# A helical minibinder against a Pseudomonas exonuclease domain

A phenylalanine on a β-strand lay at the heart of the site on this Pseudomonas exonuclease domain-containing protein, with nonpolar side chains on one flank and acidic ones on the other. A 69-residue minibinder was modelled against it.

Target: MERPSFFIDFEASGIAPDSYPIEVAVVSSETSFSSLIKPVRYWTHWSFDAQDMHGLTQDHLLQEGDTPVAVATNMNQLFSGHVLCSDSPQDSFWFDVLFEAADLMPTFELKPLEVFVGR

Starting binder: RRRAFRIALLRAGFIAFQAFLDNPEKTLEELFEILRELKEEIKRKYGISSEYLRRVFRRYRRLFERYRR

The two are predicted to dock like this:
């Protein structure tokens, strides 16, 4: 019976094919990691409906966010060899967008909640 | 502040999921009580909107209902 080491969750610019991650959080019962993600220049999508829900602005991300390469590097260092669990299929998409922008290969796995539930 | 709230929500989900995995025969009512208590603790500690909390915990409720044998 497999267990995830952590939960992972993304906040994004909105729900769209050209959306991108703006915040990531990874937790266990004892530890946590989170980071705002500074948008790269070609990340231009923005949903104001989503902004009403998450409360982040594009200016705040530019001022306080870490670059995709810094975020992905930190995640590889912290979670290498672990299995992270996501409860949303869209997190896999934003995970891929992040690591593509960082031009890094993840050294850990992201799996949906369904994988961990036995029959 | 905002970061702390998001971490607390995600950790609550993680804890509830671990409890689900530890005892898959636990009744849905028991799991929903755990979720309710975590939700109220978060509302009390952070003073956060019920709408956002309700959306997050509704997802875990639906998941547990779907995967209960």
């Amino acid at each position: 019976m497999e267990r995830p080491s952590f939960f992972i969750d993304f906040e994004a610019s909105g729900i769209a094919p050209d959306s991108y991650p703006i915040e990531v959080a990874v937790v266990s019962s004892e530890t946590s990691f989170s980071s705002l993600i500074k948008p790269v220049r070609y990340w231009t999508h923005w949903s104001f409906d989503a902004q009403d829900m998450h409360g982040l602005t594009q200016d705040h991300l530019l001022q306080e966010g870490d670059t995709p390469v810094a975020v992905a590097t930190n995640m590889n260092q912290l979670f290498s060899g672990h299995v992270l669990c996501s409860d949303s299929p869209q997190d896999s998409f934003w995970f891929d967008v992040l690591f593509e922008a960082a031009d890094l290969m993840p050294t850990f796995e992201l799996k949906p909640l369904e994988v961990f539930v036995g029959r | 502040r905002r970061r702390a709230f998001r971490i607390a929500l995600l950790r609550a989900g993680f804890i509830a999921f671990q409890a689900f995995l530890d005892n898959p025969e636990k009744t849905l009512e028991e799991l929903f009580e755990i979720l309710r208590e975590l939700k109220e603790e978060i509302k009390r500690k952070y003073g956060i909107s019920s709408e956002y909390l309700r959306r997050v915990f509704r997802r875990y409720r639906r998941l547990f209902e779907r995967y209960r044998r």

All structures and effects here came from prediction, so real binding may differ.

That phenylalanine, target F7, met binder L10, F14 and F17 on helix 1 and Y60 on helix 3. Binder R2 and R6 paired with target E23. A script mutated the binder, building each variant on the incumbent, the best design so far, and comparing the two.

## The central strand and the end of helix 3

F14→M left computed binding about level. The phenylalanine had covered target S5, F6, F7, S28 and S29, whereas methionine kept only F7 and S28. A flexible nonpolar chain apparently sufficed, but the mutation was not retained.

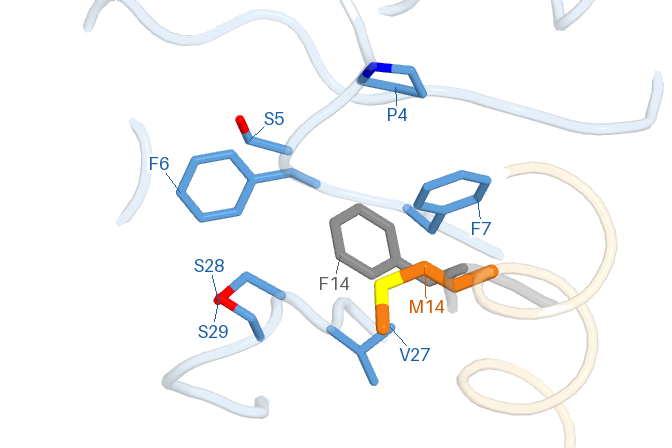
F14→M beside target F7, S28 and S29, with the old side chain gray, the new one orange and target residues blue. Only one of the repeated predictions is pictured each time, with dashes for its possible hydrogen bonds; a bond that most other predictions lack is treated as absent in the text.

With Y67→L, computed binding went up. Tyrosine, near the end of helix 3, had hydrogen-bonded to target E114 and rested against E114 and V117. Leucine kept the packing without the bond, suggesting that nonpolar fit mattered more here. Binder L21 also reached target F116. This variant became the incumbent.

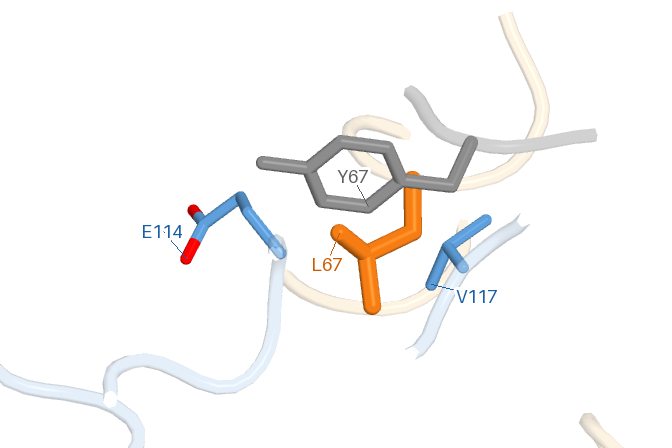
Y67→L with target E114 and V117.

## The edges of the site

Q18→M made no appreciable difference in silico. On helix 1, a hydrogen bond to target R3 gave way to packing against target P4, perhaps an even trade. The incumbent stayed.

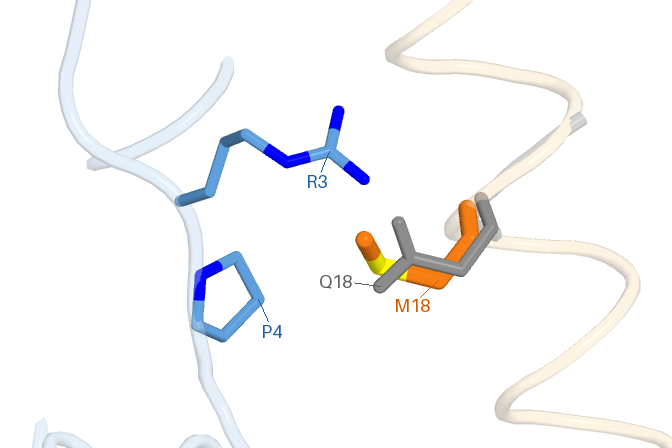
Q18→M near target R3 and P4.

The calculation was similarly indifferent to E51→R. The glutamate, on helix 3, had no lasting partner, while arginine reached target M53. The added contact brought no evident benefit, and the variant was set aside.

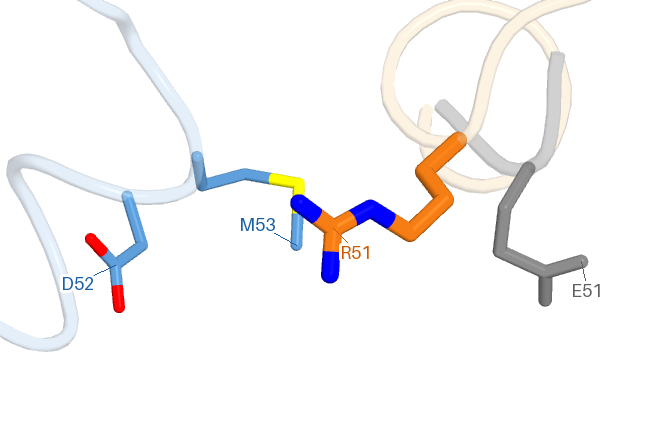
E51→R near target D52 and M53.

L63→R gave a poorer predicted binder and was dropped. Leucine, on helix 3, had lain against target D87 and L113. Arginine kept L113 and hydrogen-bonded to the D87 backbone, so the contacts offered no clear reason for the decline.

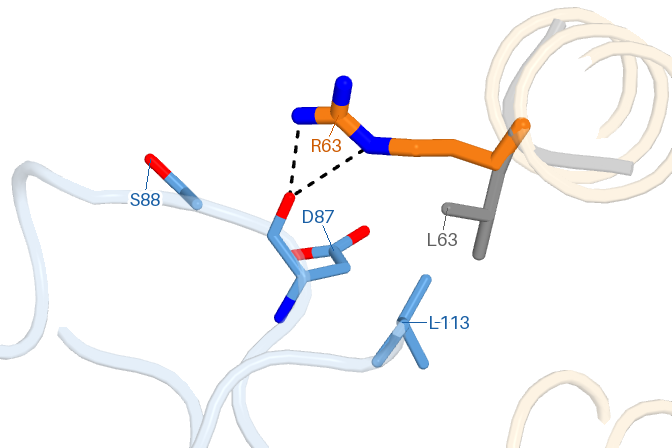
L63→R among target D87, S88 and L113.

## Helix 1 along the sheet and its flanks

G13→V/Q18→W/L21→Y/R66→Y underperformed badly in silico. V13 pressed against target F7, and W18 spread over target R3 and S29 while bonding to the P4 backbone. Y21 exchanged target F116 for V117, and Y66 gave up a salt bridge with target E114 to meet R119. Crowding or the lost salt bridge might have been responsible, but no single mutation could be blamed. None was kept.

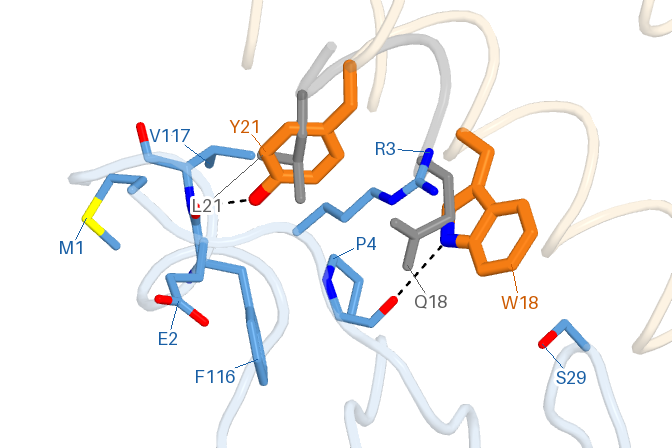
L21→Y and Q18→W around target R3, P4, S29, F116 and V117.

Computed binding went down with L21→I. Leucine had lain against target R3 and F116, which isoleucine only grazed. Branching closer to the backbone probably left it poorly shaped to reach them, and L21 remained.

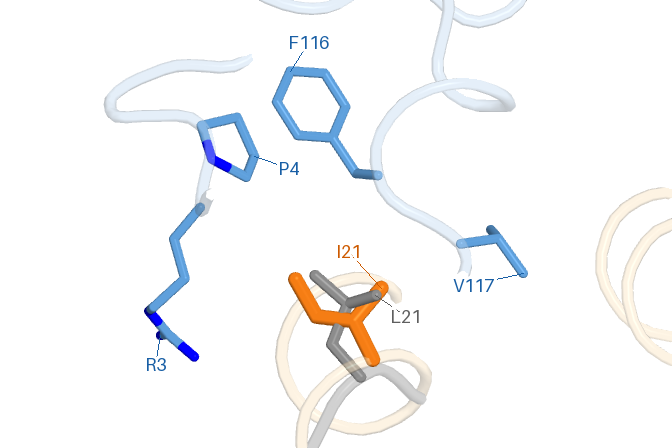
L21→I facing target R3, P4 and F116.

R2→K/R6→I/F14→L/Q18→N was disfavored by the calculation. K2 lost the salt bridge to target E23, and I6 lost those to D9 and E23, although binder R3 stepped in to pair with E23. L14 still covered target F7, while the shorter N18 no longer bonded to target R3. Poorer charge pairing was a plausible but unisolated cause. The incumbent held.

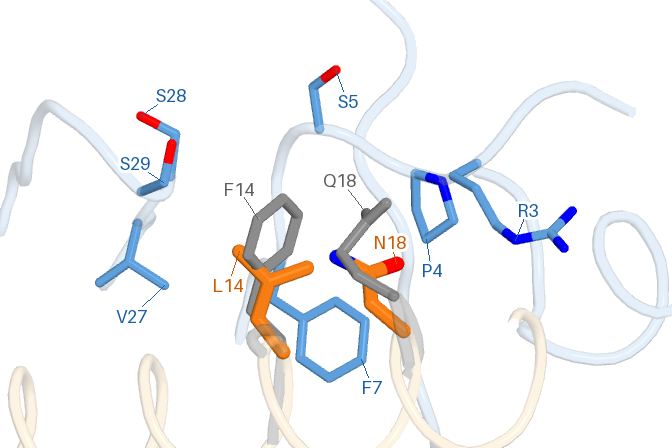
F14→L and Q18→N near target R3, P4, F7, V27 and S28.

F17→Q produced a far poorer predicted binder and was discarded. The ring had sat among target P4, F7, L113, F116 and V117, while glutamine touched only F7 and L113. A smaller, polar side chain presumably filled this hydrophobic pocket badly.

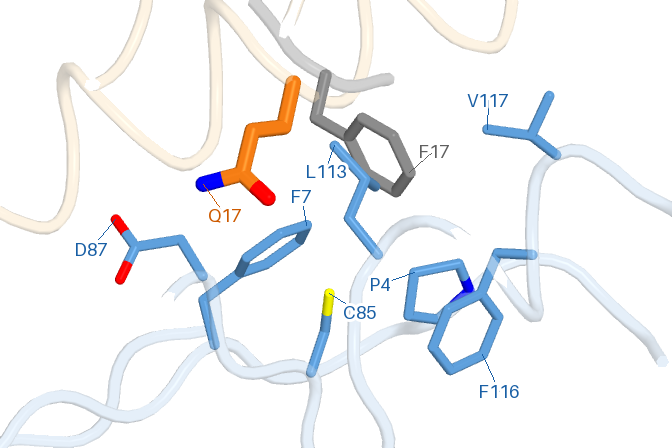
F17→Q amid target P4, F7, L113, F116 and V117.

L21→E sent computed binding sharply down and was also rejected. Glutamate formed a salt bridge with target R3 but lost F116, and binder Q18 lost its bond to that same arginine. An ion pair at the rim seemed a poor substitute for nonpolar contact.

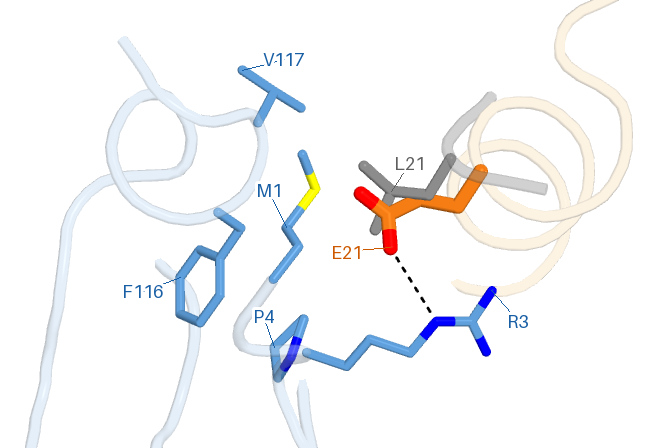
L21→E with target R3 and F116.

L10→V performed much like the incumbent in silico and did not replace it. Valine preserved leucine's contacts with target F7, D9, A25 and V27, suggesting that this patch of sheet could accept a smaller aliphatic group.

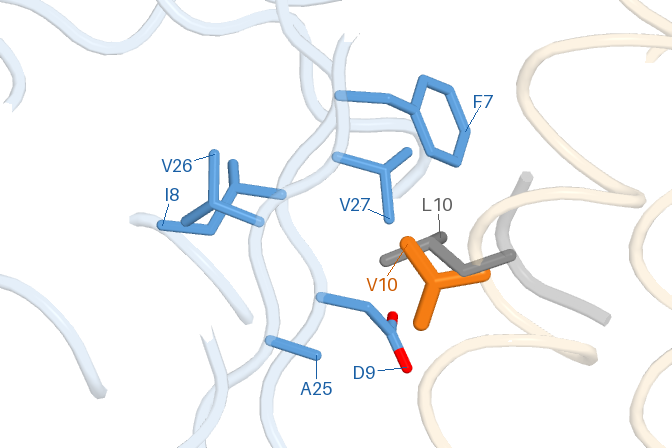
L10→V over target F7, D9, A25 and V27.

## The periphery and the D87 loop

Q18→M/K26→L/E51→R/L63→R outperformed the incumbent in silico and took its place. M18 traded the bond to target R3 for packing on P4, R51 brushed target M53, and R63 again bonded to the target D87 backbone. Position 26, in a binder loop, had no stable target contact before or after. Binder Y52 newly met target M53, and L67 reached target L113.

Individually, Q18→M and E51→R had been neutral and L63→R unfavorable, while K26→L was never tried alone. The gain could have come from that loop mutation or from the combination.

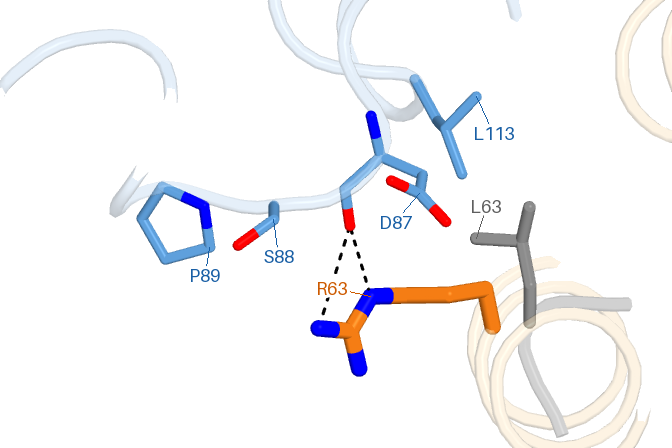
L63→R beside target D87, S88, P89 and L113.

## Around the hydrophobic pocket

After I7→L/R11→K/F17→Y/L67→I, computed binding was essentially unchanged. L7 kept target S32, and K11 replaced backbone bonds to target S28 and T31 with a bond to S32. Y17 retained target F7 and L113 and bonded to D87, but left P4, F116 and V117. I67 lost target E114, which binder R63 now paired with. Gains and losses may have cancelled, and nothing was carried forward.

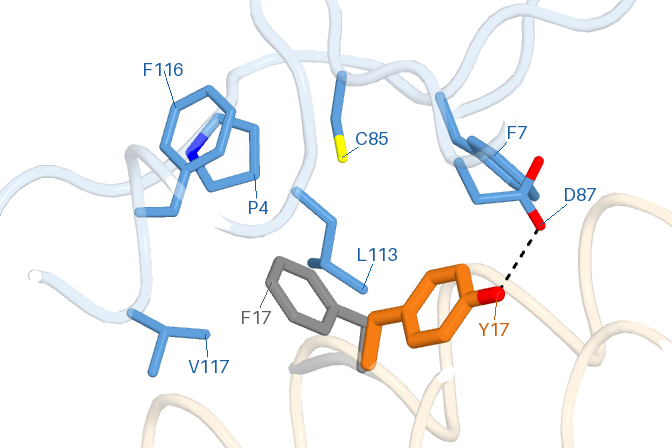
F17→Y among target F7, D87, L113 and F116.

L21→Y was neither favored nor disfavored by the calculation, so leucine stayed. In this incumbent leucine touched target F116 and V117, while tyrosine touched target R3, P4 and F116. Unlike isoleucine, glutamate or the tyrosine in the earlier combination, it maintained firm contact with F116, which may explain the tolerance.

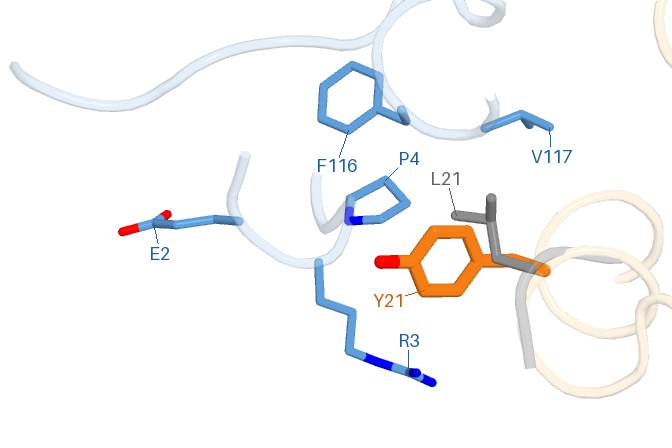
L21→Y near target R3, P4, F116 and V117.

F17→L was strongly disfavored by the calculation and was not adopted. Leucine met target F7, C85 and L113 but missed P4, F116 and V117. Tyrosine had missed those too without an overall penalty, albeit alongside other mutations, so the pocket seemed to need aromatic bulk more than any particular contact.

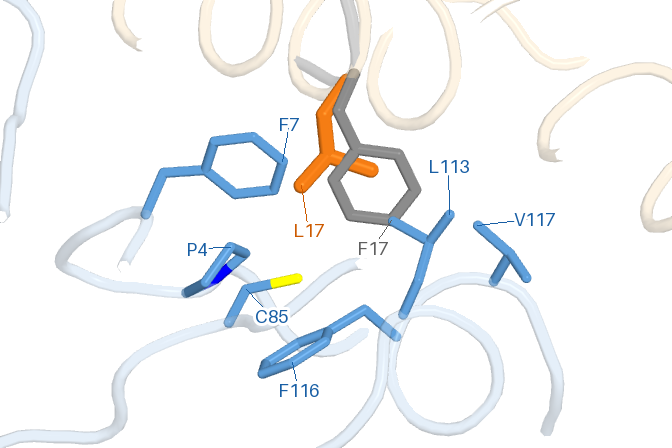
F17→L amid target P4, F7, C85, L113, F116 and V117.

## Helix 3 and the flanks of the interface

L53→M yielded a better predicted binder and became the incumbent. Neither side chain at this helix 3 position made a persistent contact with the target, leaving the gain unexplained. An effect on the binder's own packing was one possibility.

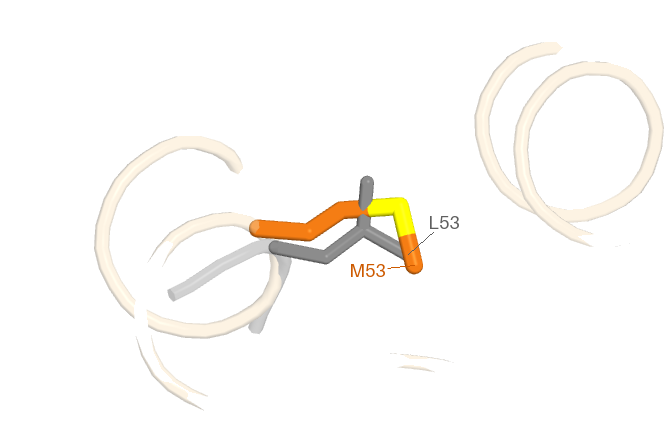
L53→M, with no target residue near enough to be drawn.

R3→L/F17→Y/F20→D/L67→V underperformed in silico and was not kept. Binder L3 lost arginine's hydrogen bonds to target S34, and Y17 again bonded to target D87 while leaving P4, C85, F116 and V117. D20 and V67 both abandoned target V117 for R119, with D20 forming a salt bridge. Uncovering that nonpolar patch may have been costly, though the mutations were not separated.

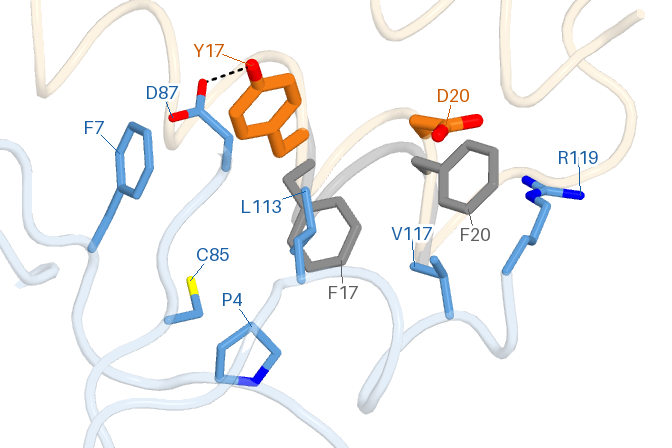
F17→Y and F20→D with target F7, D87, V117 and R119.

## The whole interface

The best design carried Q18→M/K26→L/E51→R/L53→M/L63→R/Y67→L. It was a far better predicted binder than the start, with a confidently modelled interface.

Final binder: RRRAFRIALLRAGFIAFMAFLDNPELTLEELFEILRELKEEIKRKYGISSRYMRRVFRRYRRRFERLRR

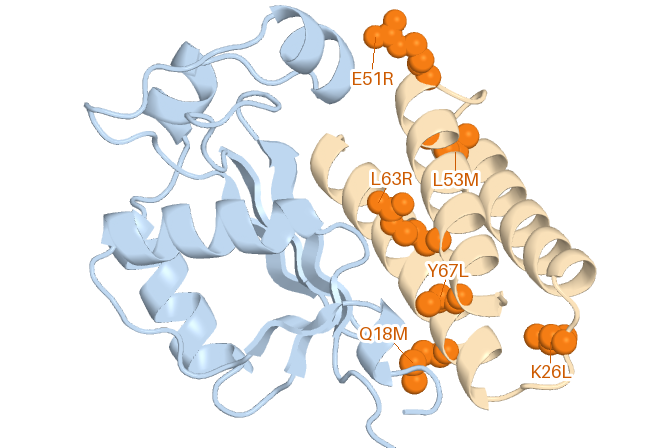
The final complex, with the target pale blue, the binder pale orange and the side chains that differ from the start as orange spheres.

The predictions favored a nonpolar core, with phenylalanine at binder position 17 set among target P4, F7, L113, F116 and V117. Position 21 needed an uncharged side chain able to reach target F116, either leucine or tyrosine, and position 67 did better with leucine than tyrosine. Over the sheet, position 10 accepted leucine or valine, and position 14 phenylalanine or methionine.

Around that core, the preferred design kept binder R2, R6 and R59 against the acidic target residues D9, E23 and D87, and F20 against target V117, although none was tested alone. Methionine at binder position 53 helped without a steady target contact, and arginine at 63 was favored only in combination.

The calculation argued against shrinking F17 to leucine or glutamine, against isoleucine or glutamate at 21, and against giving up nonpolar packing merely to gain a salt bridge at the rim.